Mutating a minibinder against an Alteromonadales protein

The target is a putative transcriptional regulator from Alteromonadales.

Target sequence: MNNHWHDDLPIYKQLVEKLKKAILNNSYPEETALPSVRAVSAELQINHITVSKAYRELLDDGLIEKRRGLGMFVKTGAIEALHTAEKNKFLAEDLPKFLQKMQQLNISQQDVIEKIKQFSKEQDNG

Starting binder sequence: MMSEEELAMYFYQLAIEALEEAEEYLENGNENLEKVERKIRRLLEVAEDEKPESEAAKLAFRFLRVTVEKALEQVRKRNQ

A model of the two together, with the target as the first chain:
């Protein structure tokens, strides 16, 4: 996990996204422990409160759970939940913006279908 | 780098946050009790994974635990 931070978002929000990506790419497999707050704070050079806030958000999102005496663990099903959330966000936010732009530019559905077919052919022939 | 002194300060900072969450709820009362309890409880849940070794850090952790319990008691009393 890298420590490159952007200035326009709270660091804890960015850490949440980095941790979600680490779960998705299996750097933290389901049913395994996350590093402690202390370990993440030292590695990324950020204060403990910031890491605590990120972990509390992951708990609230249902992606991790506390196992008494053992620490914070990635829940079974966290990867599926993250995929579902990303799909839903795309459909609710990105796709409507895309469709509005199509309407603004007078791009027909058929034009888009042909581009999708072209994209699929390039991936298959590639 | 994290020392036992930094860990003790972390626990004290969480205790202050617990009191602030309870005070905000008692003064404003705009949030759902269940949400406020959850915010306060999460402070201790995350902290419990740290293993203090020094007596100062262990004391700070006990202070955090007691403080979270008092904060929860305070917000629950408002709704009785």
């Amino acid at each position: 996990m890298n420590n490159h931070w952007h200035d326009d978002l709270p660091i804890y929000k960015q850490l949440v996204e980095k941790l979600k990506k680490a779960i998705l790419n299996n750097s933290y497999p389901e049913e395994t422990a996350l590093p402690s707050v202390r370990a993440v704070s030292a590695e990324l050079q950020i204060n403990h409160i910031t890491v605590s806030k990120a972990y509390r958000e992951l708990l609230d999102d249902g992606l991790i759970e506390k196992r008494r005496g053992l620490g914070m663990f990635v829940k079974t099903g966290a990867i599926e939940a993250l995929h579902t959330a990303e799909k839903n966000k795309f459909l609710a936010e990105d796709l409507p913006k895309f469709l509005q732009k199509m309407q603004q530019l007078n791009i027909s559905q058929q034009d888009v279908i042909e581009k999708i077919k072209q994209f699929s052919k390039e991936q298959d022939n590639g | 780098m994290m020392s036992e002194e930094e860990l003790a300060m972390y626990f004290y900072q969480l205790a202050i946050e617990a009191l602030e969450e309870a005070e905000e709820y008692l003064e404003n009362g705009n949030e759902n009790l269940e949400k406020v309890e959850r915010k306060i409880r999460r402070l201790l849940e995350v902290a419990e994974d740290e293993k203090p070794e020094s007596e100062a850090a262990k004391l700070a952790f006990r202070f955090l635990r007691v403080t979270v319990e008092k904060a929860l008691e305070q917000v629950r009393k408002r709704n009785q």

Every structure and change in binding described here is a computational prediction, not an experimental observation.

1. What happens when the binder's Arg42 is mutated to Trp? The variant is predicted to bind worse than the starting sequence, which remains the working design. Arg42, in helix 2, lies against the target's Arg56 and Leu59 and forms a salt bridge with its Asp60. With Trp, no reliable bound arrangement emerges. A bulky neutral ring cannot replace that charge pair, which may explain the loss.

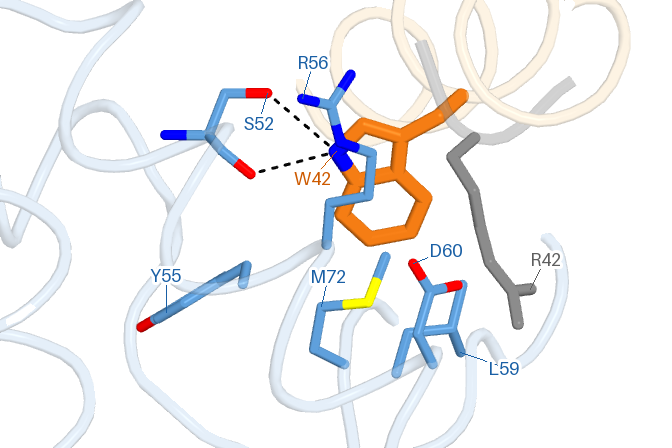
Binder Arg42 to Trp, with the old side chain in gray, the new one in orange, and target residues including Arg56, Leu59 and Asp60 in blue. These views use one predicted model apiece and draw its polar contacts as dashes; the text counts only contacts that most of the models share.

2. How does the binder fare with Met2 to Arg and Arg41 to Glu? It is predicted to bind worse, and both mutations are dropped. Met2, in the opening loop, rests on the target's Arg38 and His48, while Arg41 in helix 2 has no lasting contact. The variant cannot be placed with confidence. Repulsion between the new Arg2 and target Arg38 is plausible, but either mutation could be responsible.

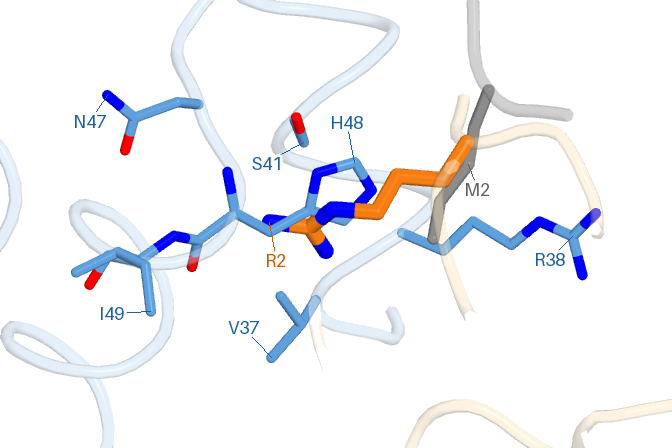
Binder Met2 to Arg, overlaid on the earlier pose near target Arg38 and His48.

3. Does Met1 to Ile, at the binder's tip, make a difference? Predicted binding is about the same, so Met1 stays. Neither side chain keeps in contact with the target from this loop position.

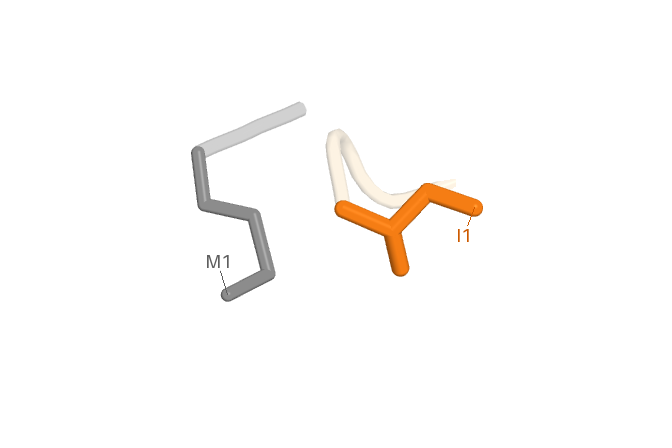
Binder Met1 to Ile, with no target residue near enough to draw.

4. What does Glu50 to Lys do in the loop after the binder's helix 2? The result is predicted to bind worse and is set aside. Glu50 hydrogen bonds to the backbone of target Val37 and sits against both Val37 and target Arg38. The variant has no dependable placement. Lys cannot accept a hydrogen bond as a carboxylate does, and its positive charge probably suits the neighboring arginine poorly.

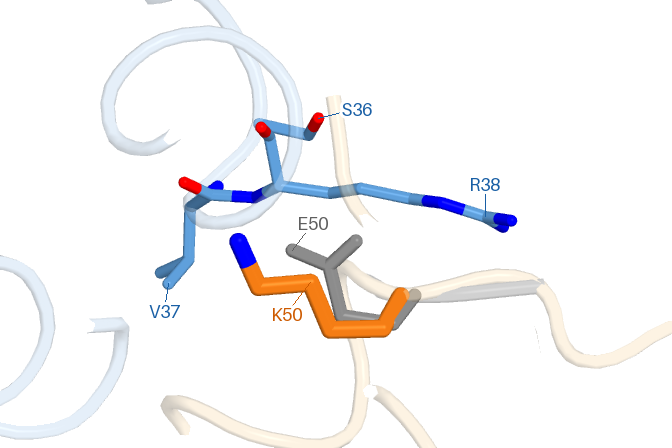
Binder Glu50 to Lys, overlaid on the earlier pose beside target Ser36, Val37 and Arg38.

5. What comes of pairing Leu26 to Val with Leu43 to Ile in the binder? This variant is predicted to bind better and becomes the working design. Position 26, in helix 1, has no persistent target contact before or after, and position 43, in helix 2, leans on target Arg56 either way. The contacts do not explain the gain, and neither mutation can be credited alone.

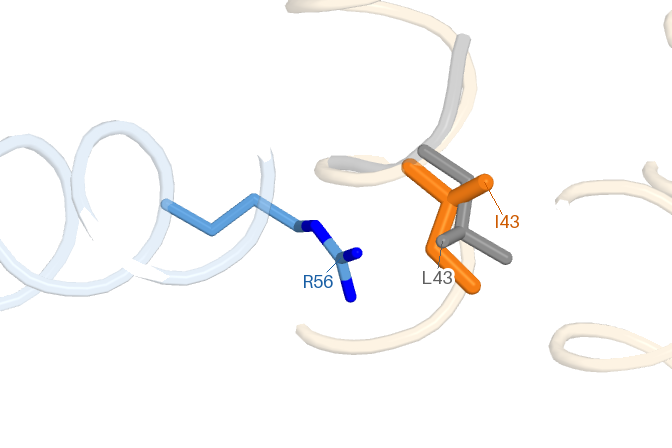
Binder Leu43 to Ile beside target Arg56.

6. How does the binder respond to Met2 to Asn? It is predicted to bind far better, and Asn2 joins the working design. Met2 touches the target's Arg38 and His48, and its backbone hydrogen bonds to that arginine. Asn2 keeps none of these contacts, but the binder's Ser3 gains a hydrogen bond to target Arg38. A smaller, polar residue may let the start of the chain settle in a way that favors this bond.

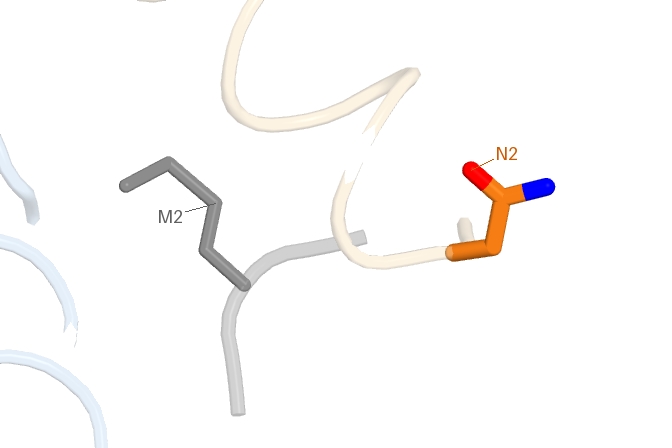
Binder Met2 to Asn, with the old binder overlaid on the new pose and no target residue near enough to draw.

7. What is the effect of Ile43 to Met in the binder's helix 2? The variant is predicted to bind worse, so Ile43 stays. Both side chains meet target Arg56. Elsewhere, binder Tyr10 gains contact with target Val37, but target Arg38 loses its contact with binder Leu7 and its salt bridge with binder Glu50. The longer, more flexible Met may shift how the binder sits, at a cost around that arginine.

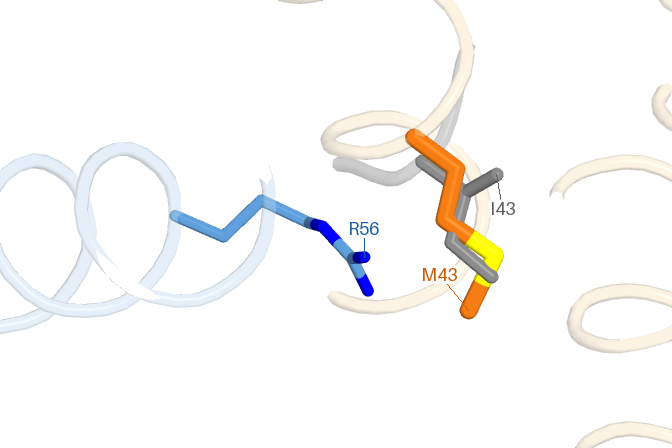
Binder Ile43 to Met beside target Arg56.

8. What happens with Asp49 to Ala, at the end of the binder's helix 2? The binder is predicted to bind better, and the mutation is carried forward. Asp49 forms a salt bridge with target Lys66 and touches target Gly71. Ala gives up the bridge but fits against both Gly71 and Met72. Binder Tyr10 and Glu45 gain contacts with target Val37 and Leu59, respectively. Meanwhile, Glu45 loses its backbone hydrogen bond to Lys66, and binder Leu7 and Glu50 stop resting on target Arg38. The added nonpolar packing seems to outweigh these losses.

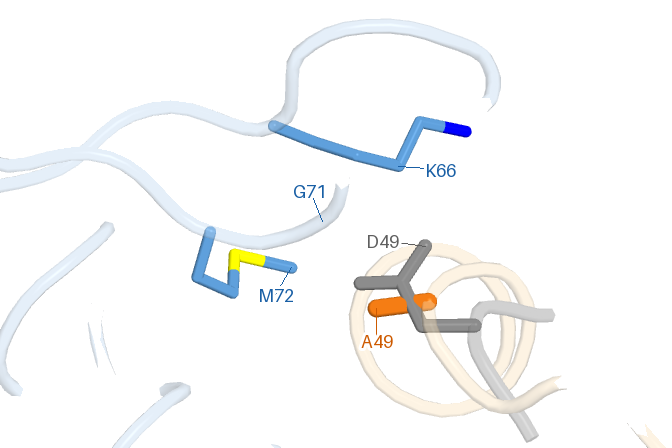
Binder Asp49 to Ala among target Lys66, Gly71 and Met72.

9. Does the binder's Lys51 to Asp alter the picture? Predicted binding is essentially unchanged, and the working design keeps Lys51. This loop residue hydrogen bonds to target Arg38 through its own backbone, as Asp also does. The lysine's hydrogen bond to the backbone of target Gly69 disappears, so it probably contributes little.

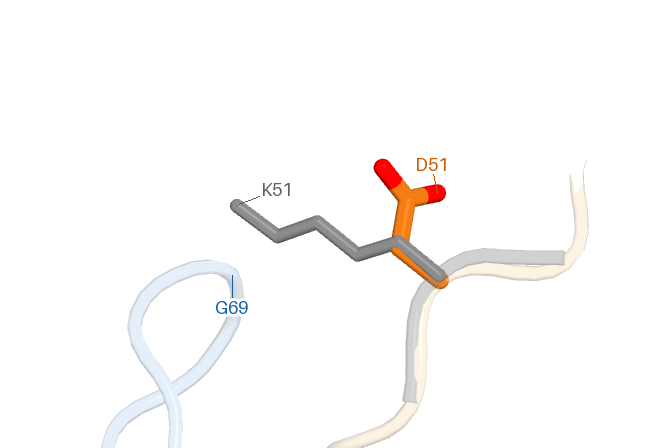
Binder Lys51 to Asp near target Gly69.

10. What does Ala56 to Glu do in the binder's helix 3? This variant is predicted to bind worse and is not kept. Neither residue has a stable target contact, so the interface offers no direct explanation. The larger, charged side chain might disturb the binder's own fold.

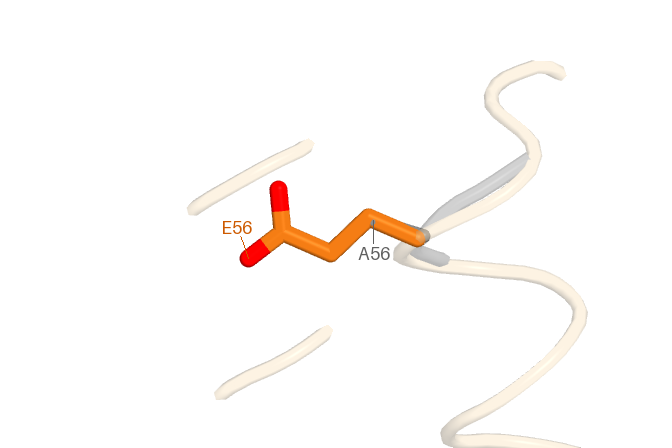
Binder Ala56 to Glu, with no target residue close enough to show.

11. How do Ala18 to Val and Ile43 to Leu act together in the binder? The combination is predicted to bind far worse, leaving the working design as it is. Position 18, in helix 1, makes no regular target contact in either form. Leu43 touches target Arg56 as Ile does, but binder Glu50 loses its hydrogen bond to the backbone of target Arg38. Val may crowd the binder's helices, or Ile may fit position 43 better, but the two effects cannot be separated.

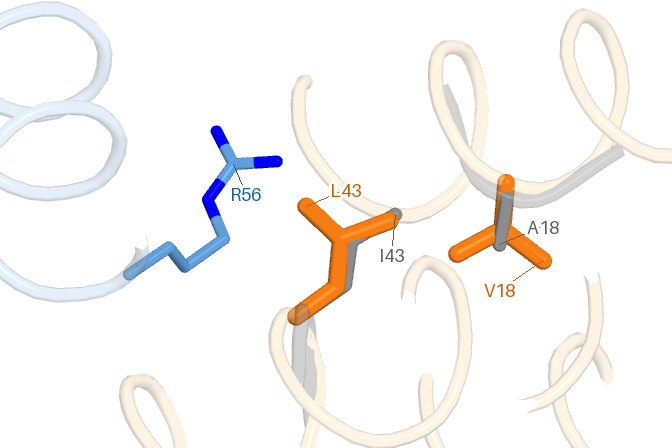
Binder Ile43 to Leu and Ala18 to Val, shown with target Arg56.

12. What follows from Glu6 to Thr and Leu14 to His, both in the binder's helix 1? The variant is predicted to bind far worse and is discarded. Glu6 only grazes target His48, whereas Leu14 makes a hydrophobic contact with target Ile49. After the mutations, the binder's position is uncertain. Polar His is probably a poor partner for Ile49, though Thr6 may also contribute.

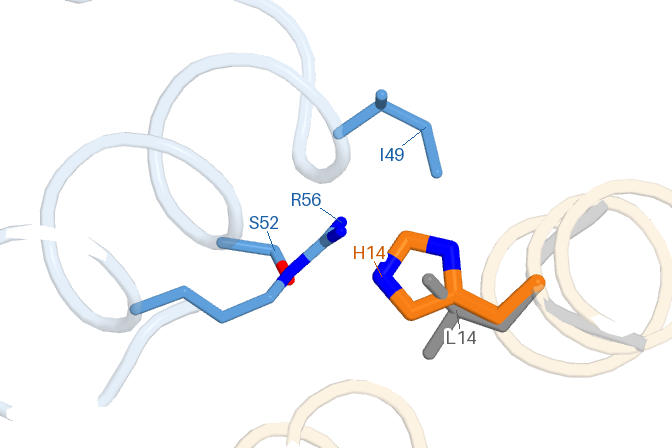
Binder Leu14 to His, overlaid on the earlier pose near target Ile49, Ser52 and Arg56.

13. What about Arg42 to Glu with Val46 to Ile, in the binder's helix 2? With these the binder is predicted to bind far worse, and neither is retained. Glu42 still lies along the target's Arg56 and Leu59, but puts a negative charge near its Asp60 where there was a salt bridge. Ile46 keeps the valine's contacts with target Ser52, Tyr55 and Met72 and trades Arg56 for Leu59, while binder Ala49 loses touch with Met72. Charge repulsion is a likely cause, possibly compounded by extra bulk at position 46.

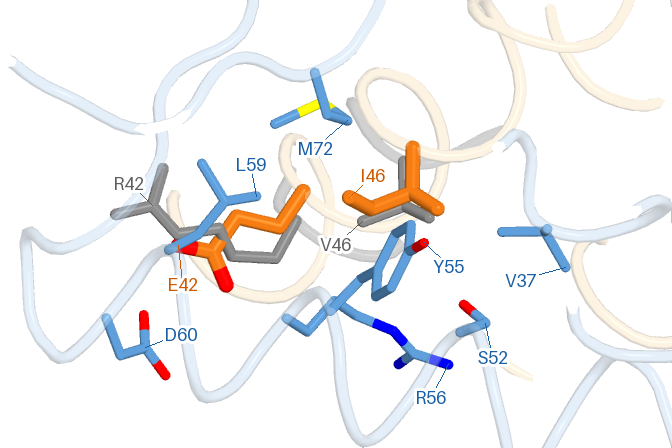
Binder Val46 to Ile and Arg42 to Glu, with target residues including Tyr55, Arg56, Leu59, Asp60 and Met72.

14. How does Glu4 to Ile, early in the binder's helix 1, turn out? The variant is predicted to bind far worse, so Glu4 stays. Glu4 forms a salt bridge with target Arg38, and with Ile no convincing complex is found. Since this is the only mutation, the result suggests that the charge pair helps anchor the binder.

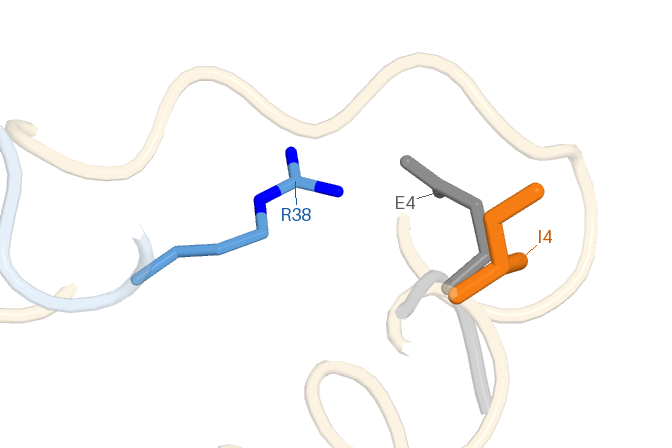
Binder Glu4 to Ile, overlaid on the earlier pose beside target Arg38.

15. What happens when the binder takes both Leu14 to Phe and Arg42 to Trp? It is predicted to bind far worse, and both mutations are dropped. Leu14 sits against target Ile49, and Arg42 spans the target's Arg56, Leu59 and Asp60. The variant's docking is unreliable. Trp42 already fares poorly alone in variant 1, so the missing salt bridge is again a suspect, while the effect of Phe14 remains unknown.

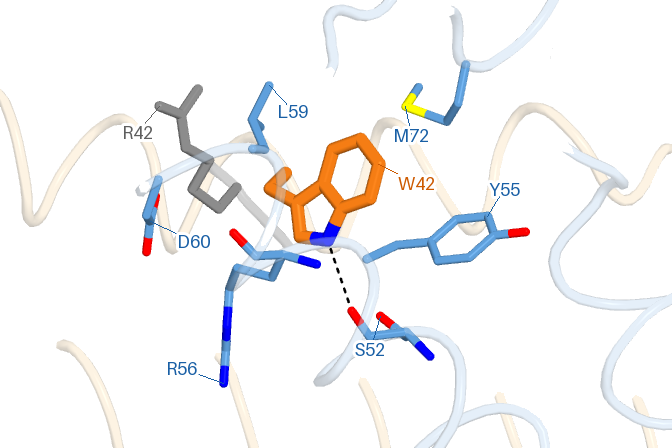
Binder Arg42 to Trp, with target residues including Tyr55, Arg56, Leu59 and Asp60.

16. What do Leu7 to Ala and Glu50 to Trp do to the binder? This variant is predicted to bind far worse, and the working design stands. Leu7, in helix 1, just brushes the target's Arg38 and His48. Glu50 touches target Val37 and hydrogen bonds to the backbones of Val37 and target Arg38. No trustworthy binding geometry emerges for the variant. Losing those hydrogen bonds would fit the result with Lys50 in variant 4, although Ala7 is not tested separately.

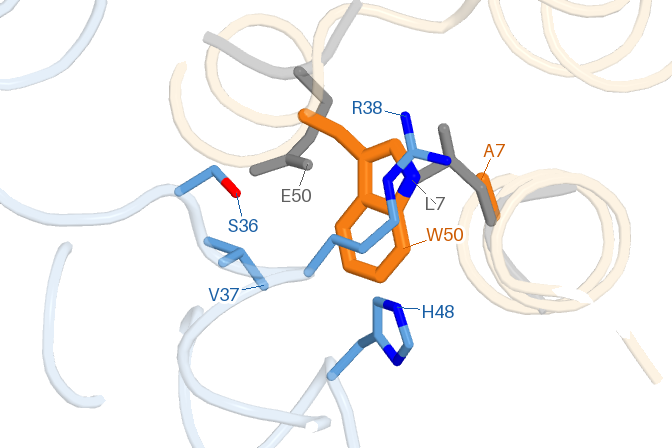
Binder Glu50 to Trp and Leu7 to Ala, overlaid on the earlier pose near target Val37, Arg38 and His48.

The best design overall is variant 8, which carries Met2 to Asn, Leu26 to Val, Leu43 to Ile and Asp49 to Ala. It is predicted to bind far better than the starting binder, and its interface is modeled with confidence.

Final binder sequence: MNSEEELAMYFYQLAIEALEEAEEYVENGNENLEKVERKIRRILEVAEAEKPESEAAKLAFRFLRVTVEKALEQVRKRNQ

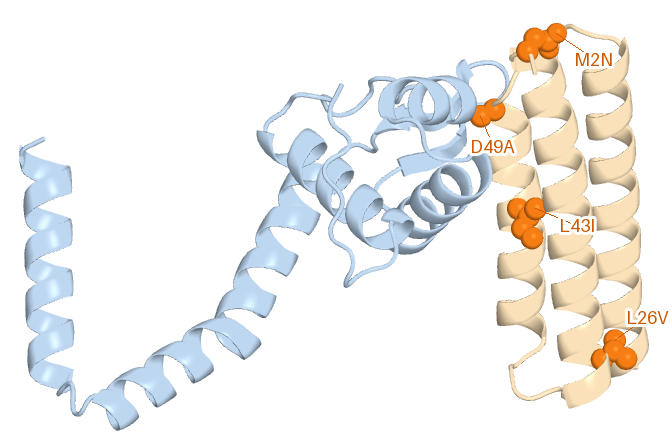
The final complex, with the target in pale blue, the binder in pale orange and the side chains that differ from the start as orange spheres.

Against this target, the predictions favor nonpolar contacts flanked by complementary charges. In the binder's helix 1, aromatic Tyr10 covers target Val37, His48, Ile49 and Ser52, while Gln13 and Leu14 meet Ile49. In helix 2, compact nonpolar side chains appear to suit the surface: Ile43 against target Arg56, Val46 among target Ser52, Tyr55, Arg56 and Met72, and Ala49, in preference to Asp, against target Gly71 and Met72.

Around target Arg38, the predictions favor an acidic Glu4 for the salt bridge, Glu50 for hydrogen bonds to the target backbone, and Asn over Met at binder position 2, accompanied by a hydrogen bond from Ser3. Target Asp60 is matched by positive charge from the binder's Arg42 and the binder's own Arg38. Binder Glu17 and Glu48 pair with target Arg56 and Lys66, respectively, although these two, like binder Tyr10, Gln13 and Arg38, are never mutated.

The predictions argue against replacing the charges at binder positions 4, 42 and 50 with opposite charges or hydrophobic groups, and against Met at position 43. Leu14 and Val46 are safer left alone, though that evidence comes only from paired mutations. Positions without target contacts also deserve care, as the binder's Ala56 to Glu shows.